# Mutating a minibinder against a bacterial GNAT family acetyltransferase

The target acetyltransferase: MWHACGLTRPWNDPRADLDQARAGATSTVLVARRAGVVVGTVMAGVDGHRGWVYYLGVQPGEQGRGLGSALLRAAEAWLGAHGARKVQLMVRTGNPVSGFYAGHGYAVQDCLVLGRWLEPAAG

The starting binder, 90 residues long: SDLELELGDAKVSLERVDDNTVRLTIVADVAYEIDFRPSQPGSPGNFPVRNPIVVEAIIAVLEEFANAGVISRETADEVARRLREALRNQ

A model of the two together, with the target as the first chain:
Amino acid sequence: MWHACGLTRPWNDPRADLDQARAGATSTVLVARRAGVVVGTVMAGVDGHRGWVYYLGVQPGEQGRGLGSALLRAAEAWLGAHGARKVQLMVRTGNPVSGFYAGHGYAVQDCLVLGRWLEPAAG
Amino acid sequence: SDLELELGDAKVSLERVDDNTVRLTIVADVAYEIDFRPSQPGSPGNFPVRNPIVVEAIIAVLEEFANAGVISRETADEVARRLREALRNQ
Repeated sequence: MWHACGLTRPWNDPRADLDQARAGATSTVLVARRAGVVVGTVMAGVDGHRGWVYYLGVQPGEQGRGLGSALLRAAEAWLGAHGARKVQLMVRTGNPVSGFYAGHGYAVQDCLVLGRWLEPAAG
Repeated sequence: SDLELELGDAKVSLERVDDNTVRLTIVADVAYEIDFRPSQPGSPGNFPVRNPIVVEAIIAVLEEFANAGVISRETADEVARRLREALRNQ
């Protein structure tokens, strides 16, 4: 089970999104493998001085070994090196993963996130 | 083009997988391979890693694995030192 951070979103193949990010100059993807099997991922993107983290996930069998923290910190280091002064991410309301991010210094921001679909909304 | 270090109870290596990807391999009680892509297709460079952005991401990984006990703090610190020295001496 990909734990956390959007890997369960309606788009069925995060690999295609990750491949596009790997080609981008303002984004990056880290992929962690063990014995040839993907066990963790993270995607980071920079937009001016704001950084974003997406698709952070670690297979359940790998949890508790520091891999999630390692991927997150590597993404943050990449973002900082690209001029990001602040890193943000979105967690669905009620997702218990918020404690993991709080442990890494992430805090709820005093703002609303507003969105608009540019394509038909996923059902 | 590879960097390989054996420190204490861990082996840490870096290799260029292609023009856009550097692979960190950590072999201790478990073995992880983590691929890093530079922010832009880099010029082919001599190993060790010549992209400071990738180096700092690698160091962050090593720090967290040291925090988790996957590698020793001494190993993480020594690899970080060698990577930063390699950047300066390129």

The site combines a target strand, S27 to R34, with a helical face running from L67 to H82. The binder pairs its fourth strand with the target strand and lays its first helix against that face. Every structure and binding outcome here is a computed prediction, not a measurement. Each design is built from and compared with the reference, the best binder up to that point.

## 1. A60F

Binder A60, in the helix, rests against target R73. Does A60F do anything to binding at all?

Yes, it is predicted to weaken it, so A60 stays. No reliable bound arrangement emerges, perhaps because the ring is too bulky here.

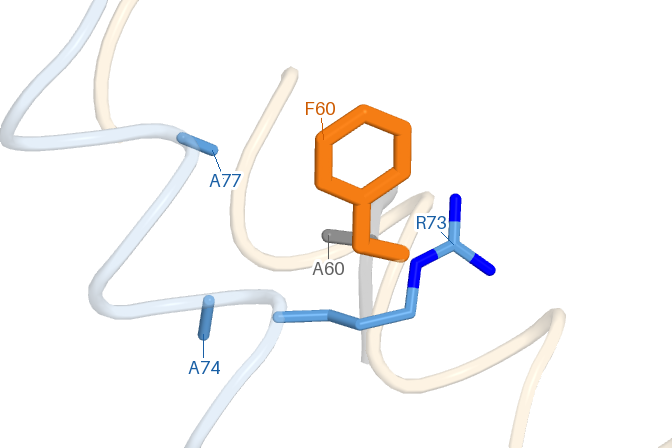
A60F, with the old side chain in gray, the new one in orange, and target R73, A74 and A77 in blue. Dashes in these pictures mark polar contacts in a single prediction; some don't hold up in repeat predictions, and the text doesn't count them.

## 2. V61L

Binder V61, also helical, touches target A70. In which direction does V61L shift affinity?

Upward; predicted affinity rises, and this design becomes the reference. Leucine reaches target A74 as well as A70, probably filling the space over these small side chains better. Elsewhere, binder R37 gains a backbone hydrogen bond with target V29, and binder S39 moves from target H82 to S27.

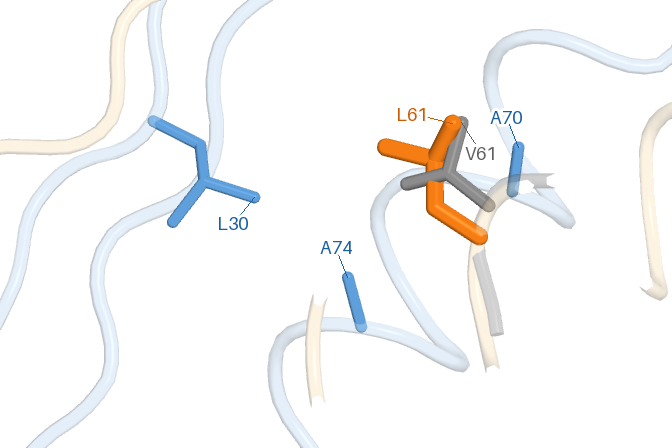
V61L beside target L30, A70 and A74.

## 3. E64Y

In the binder helix, E64 lies against target S69, A70 and R73, forming a salt bridge with the arginine. What would you expect E64Y to do to binding, if anything?

Weaken it, according to the prediction, so E64 stays. Tyrosine touches the same residues but cannot form the salt bridge, the likely cause of the loss.

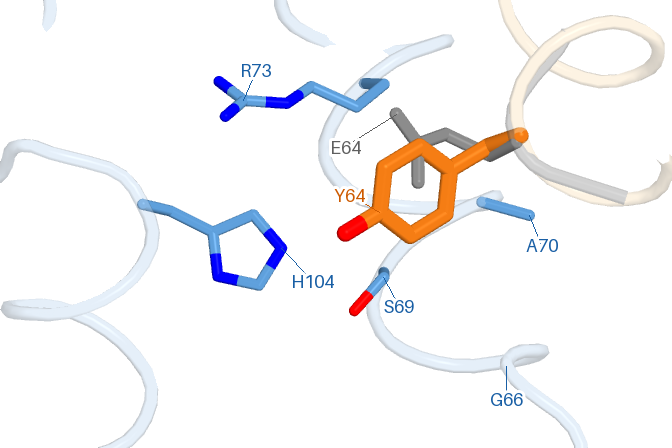
E64Y with target G66, S69, A70, R73 and H104.

## 4. R37E and A60E

Binder strand residue R37 makes backbone hydrogen bonds to target T28 and V29 and leans on V29, while helical A60 touches target R73. Is binding preserved with R37E and A60E?

No, predicted binding is reduced, and neither is kept. Binder E37 retains the hydrogen bonds but loses the packing; E60 touches target R73 and A77 and forms a salt bridge with R73. That new bridge is not enough, and either mutation could be responsible.

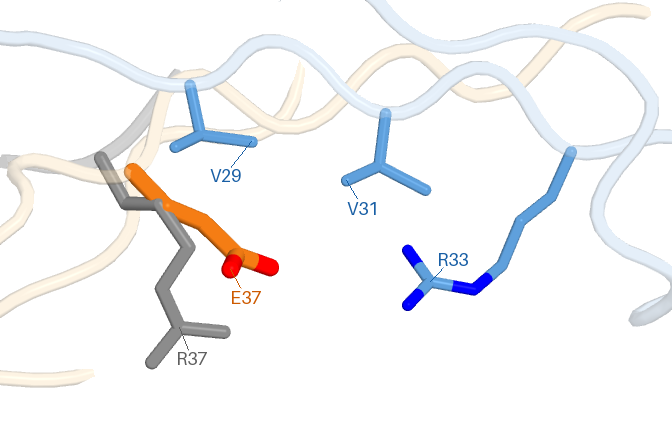
R37E near target V29, V31 and R33.

## 5. D35H and Q40H

Binder D35, in the strand, pairs with the backbone of target V31 and forms a salt bridge with target R33. Binder loop residue Q40 has no lasting contact. How do D35H and Q40H look for binding?

Poor; modelled binding deteriorates, and both are dropped. Binder H35 keeps the backbone pairing but loses the bridge, which may outweigh a new hydrogen bond from H40 to target S27.

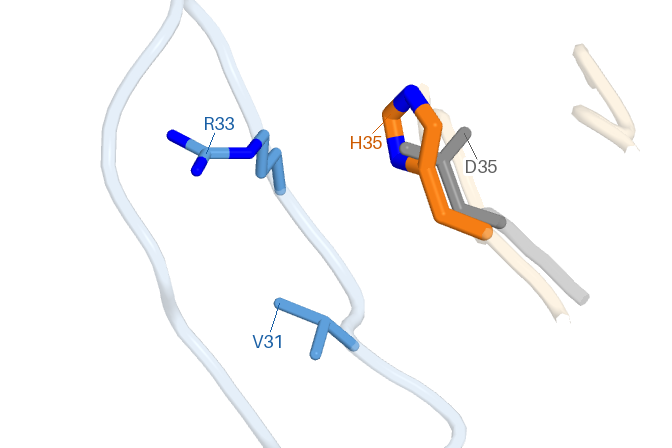
D35H beside target V31 and R33.

## 6. D35N and A68L

Binder D35 engages target V31 and R33, while A68, in the binder helix, only grazes target R65 and G66. Do D35N and A68L do anything to binding?

Yes, they are predicted to weaken it greatly, and neither is kept. The complex is too uncertain to interpret. Lost charge at position 35, crowding at 68, or both could be the cause.

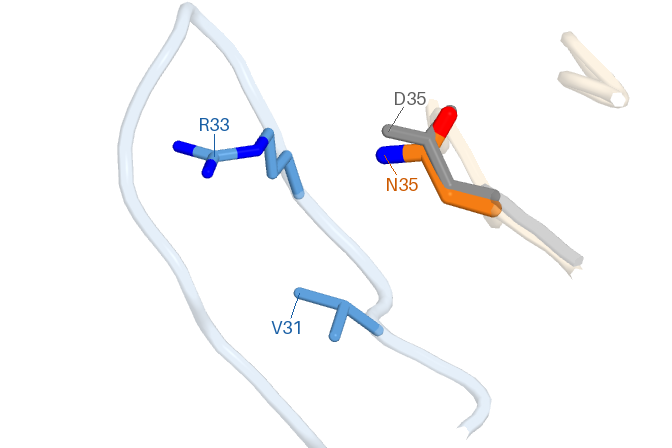
D35N with target V31 and R33.

## 7. L61W

Binder L61 covers target A70 and A74 from the helix. Which way does L61W move affinity?

Downward; predicted affinity drops steeply, so leucine stays. The binder has no dependable placement. This space seems to suit a side chain somewhat longer than valine, but not one as large as tryptophan.

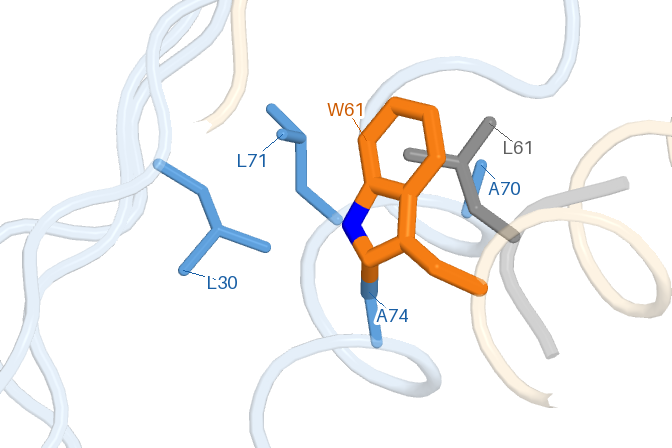
L61W among target L30, A70, L71 and A74.

## 8. F36D

Binder F36, in the strand, sits against target L30. What should we expect F36D to do to binding strength?

The prediction is a severe weakening, with no convincing complex, and F36 stays. Aspartate probably removes hydrophobic packing and puts a charge where water cannot easily reach it.

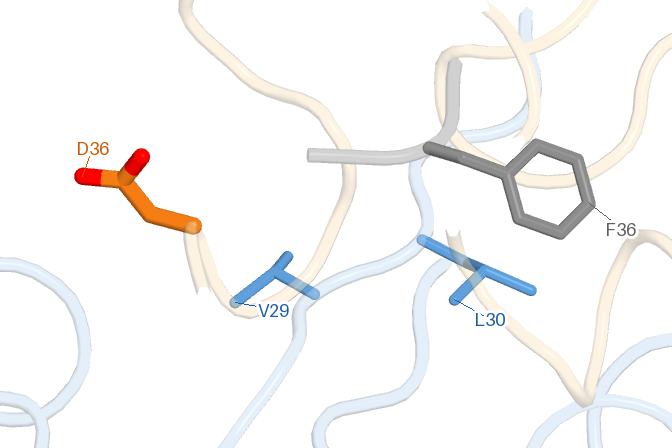
F36D laid onto the earlier design's pose, with target V29 and L30.

## 9. Y32K and S39E

Binder strand residue Y32 touches target R34, V39 and L67 and hydrogen bonds to target E62. Binder loop residue S39 packs against and hydrogen bonds to target S27. Is binding preserved with Y32K and S39E?

No, computed binding is greatly reduced, and both are discarded. The new contacts are uncertain. Losing the aromatic ring or disturbing the loop could each do harm, and this design cannot separate them.

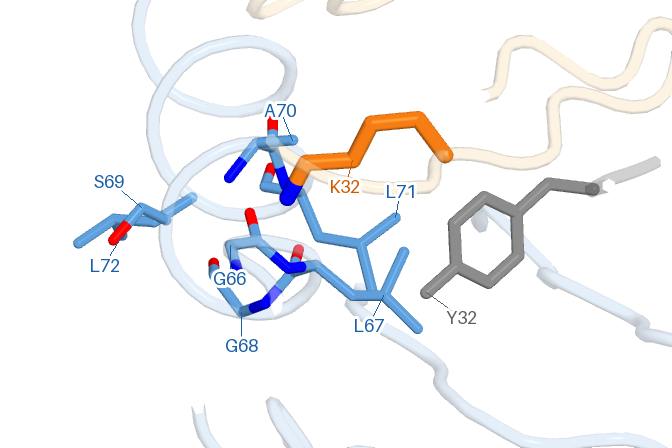
Y32K laid onto the earlier design's pose, with target G66 through L72.

## 10. E64I

Helical binder E64 touches target S69 and A70 and pairs with the charge of target R73. How does E64I look for binding?

Very poor; predicted binding deteriorates sharply, and E64 stays. No trustworthy arrangement emerges. As with tyrosine, the missing negative charge is a plausible cause.

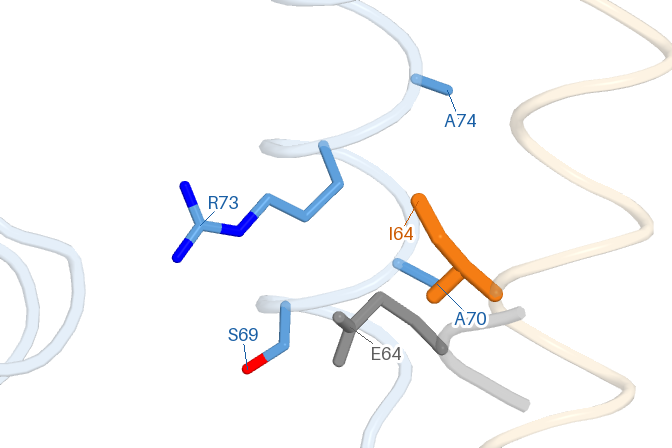
E64I near target S69, A70, R73 and A74.

## 11. E33L

Binder E33, in the strand, pairs backbone to backbone with target R33. Does E33L affect binding at all?

Yes, it is predicted to weaken it greatly, leaving the binder's placement unresolved, so E33 stays. The contacts do not explain this, since leucine has the same backbone groups.

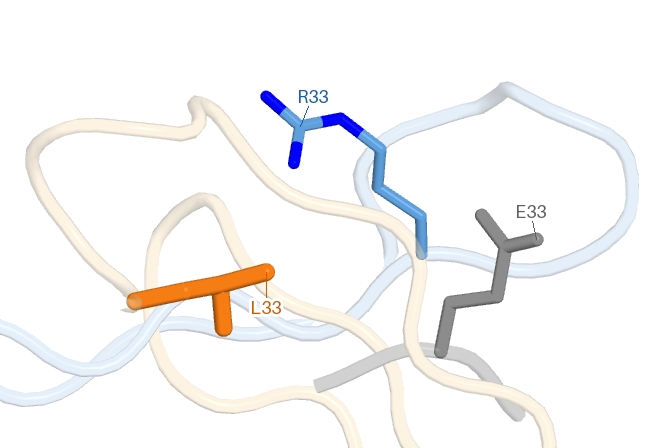
E33L laid onto the earlier design's pose, with target R33.

## 12. E64V

Binder E64 meets target S69, A70 and its salt bridge partner R73. In which direction does E64V shift affinity?

Far downward in the prediction, and the reference is unchanged. The model settles on no clear complex. Valine lacks the charge, and its low helix propensity may add to the cost.

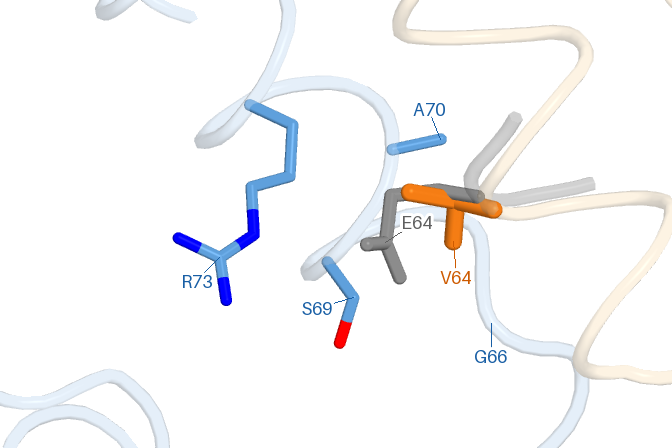
E64V beside target G66, S69, A70 and R73.

## 13. P38W

Binder P38, at the end of the strand, only brushes target S27. What would you expect P38W to do to binding, if anything?

Strengthen it greatly, according to the prediction; this becomes the reference, carrying V61L with it. Binder W38 packs against target W78. Burying these broad aromatic surfaces probably outweighs the packing lost between binder S39 and target S27, and between binder A57 and target A74. Binder R23 also no longer sits near the like charge of target R33.

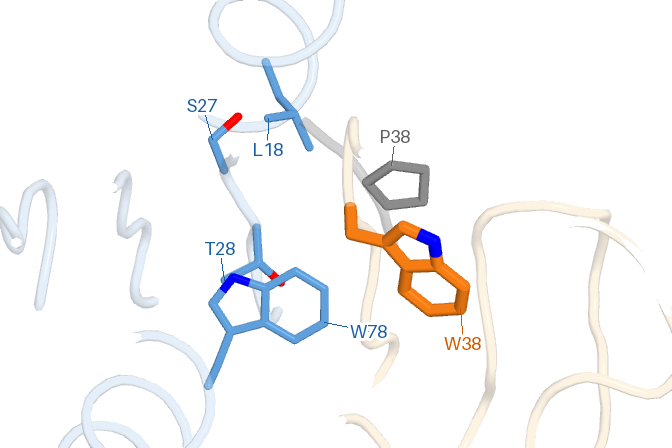
P38W with target L18, S27, T28 and W78.

## 14. E64L

Binder E64 still touches target S69, A70 and R73, with its salt bridge intact. Is binding preserved in the E64L variant?

No, predicted binding falls heavily, with no reliable complex, and E64 stays. Leucine suits helices, so lost charge is the likelier common thread among the mutations here.

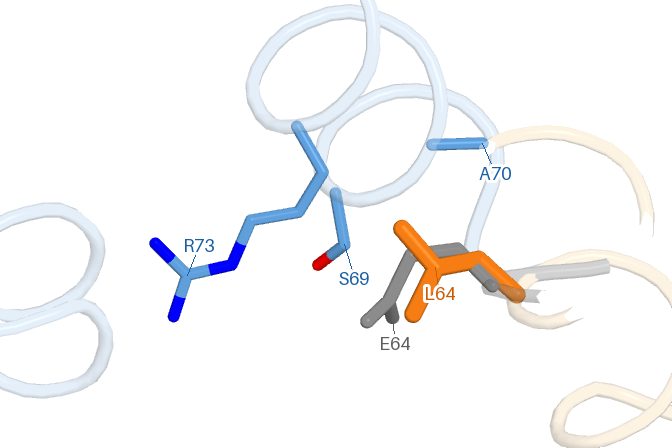
E64L near target S69, A70 and R73.

## 15. F36Y

In this reference, binder strand residue F36 contacts target L30 and W78. How does F36Y look for binding?

Very poor; modelled binding is much weaker, and F36 stays. Tyrosine touches the same residues, so contacts alone give no explanation. Its hydroxyl, like the earlier aspartate, may be costly in a nonpolar spot.

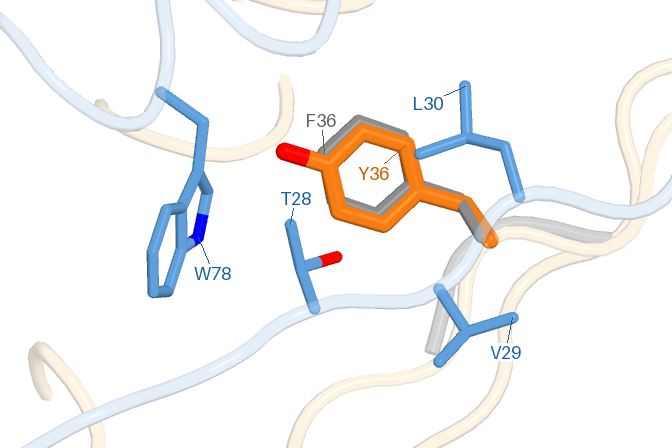
F36Y among target T28, V29, L30 and W78.

## 16. A57R

Binder A57, in the helix, now just skims target A74, A77 and W78. Does A57R do anything to binding?

Yes, it is predicted to weaken it greatly, so A57 stays. Arginine hydrogen bonds to target T28 and packs against T28 and W78, but binder I34 loses target L30 and binder I53 loses target W78. Binder R23 and R37 also come near the positive target R33. The long side chain probably disrupts the surrounding fit.

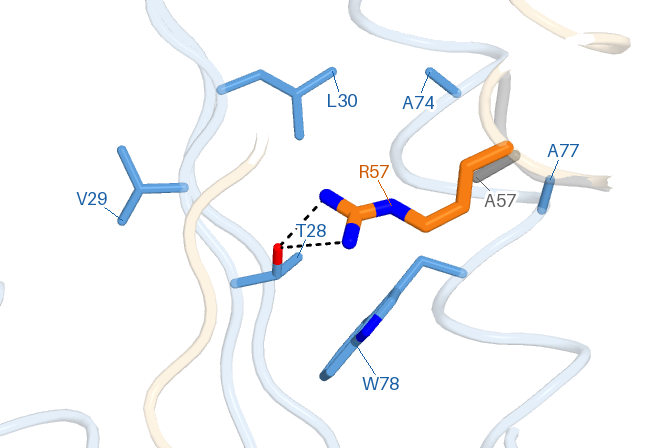
A57R with target T28, V29, L30, A74, A77 and W78.

## 17. G42E and I53V

Binder loop residue G42 has no stable target contact, while helical I53 rests on target W78, A81 and H82. Which way do G42E and I53V shift affinity?

Upward; predicted affinity rises, and both enter the reference. Binder V53 keeps the same partners, and E42 makes no lasting contact. Binder A57 regains packing with target A74, binder S39 trades a hydrogen bond to target S27 for packing, and binder I34 loses target L30. A subtle resettling may explain the gain, but neither mutation can be credited alone.

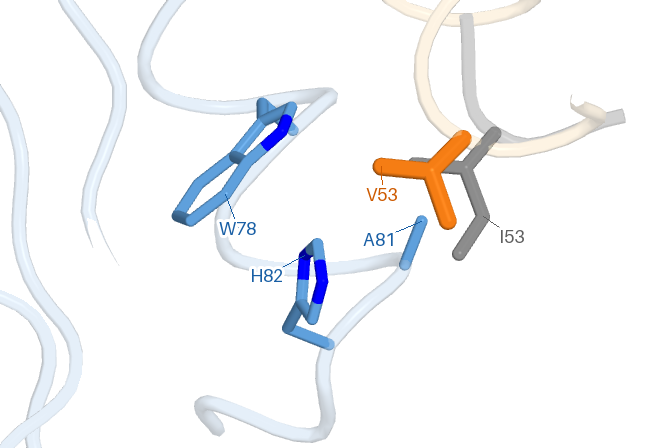
I53V beside target W78, A81 and H82.

## 18. I34V

Binder I34, in the strand, lies against target A32. What might I34V do to binding strength?

Probably nothing; predicted binding is about the same, and the reference keeps I34. Valine still reaches target A32, so the extra carbon seems dispensable.

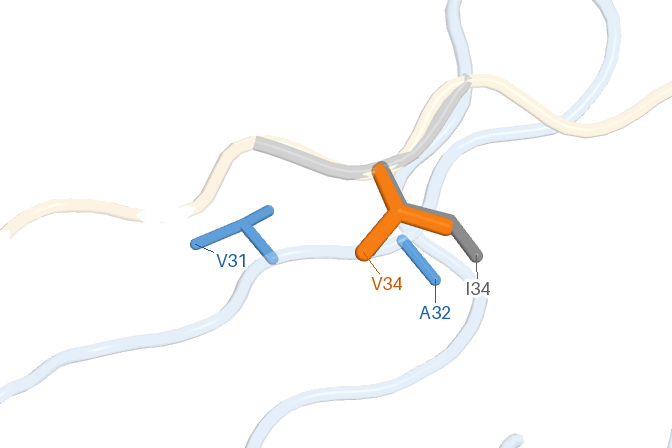
I34V with target V31 and A32.

## What does this target want from a binder?

The best design carries P38W, G42E, I53V and V61L. It has a confidently modelled interface and is predicted to bind far better than the starting binder.

Its sequence: SDLELELGDAKVSLERVDDNTVRLTIVADVAYEIDFRWSQPESPGNFPVRNPVVVEAIIALLEEFANAGVISRETADEVARRLREALRNQ

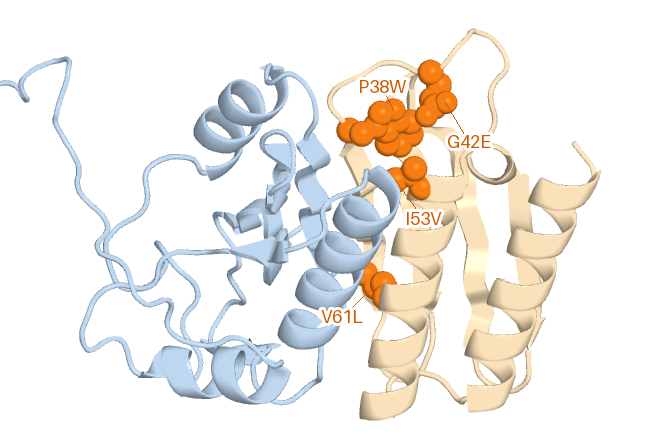
The whole final complex, with the target pale blue, the binder pale orange, and side chains that differ from the start as orange spheres.

The predictions favor a binder strand whose backbone pairs with the target at binder positions 33, 35 and 37. Along it, they favor phenylalanine at 36 against target L30, tryptophan at 38 against target W78, and either isoleucine or valine at 34. Binder E33 is worth keeping, though the reason is unclear. So are binder Y32, R37, S39 and D35, with its salt bridge to target R33, although their evidence comes only from paired mutations.

On the binder helix, the predictions favor leucine at 61 over target A70 and A74, glutamate at 64 facing target R73, and alanine at 57 and 60. A branched hydrophobic residue at 53 and phenylalanine at 65 complete the modelled packing.

They disfavor added polarity at binder position 36, bulky side chains at 57 or 60, tryptophan at 61, and hydrophobic replacements for the glutamates at 33 and 64.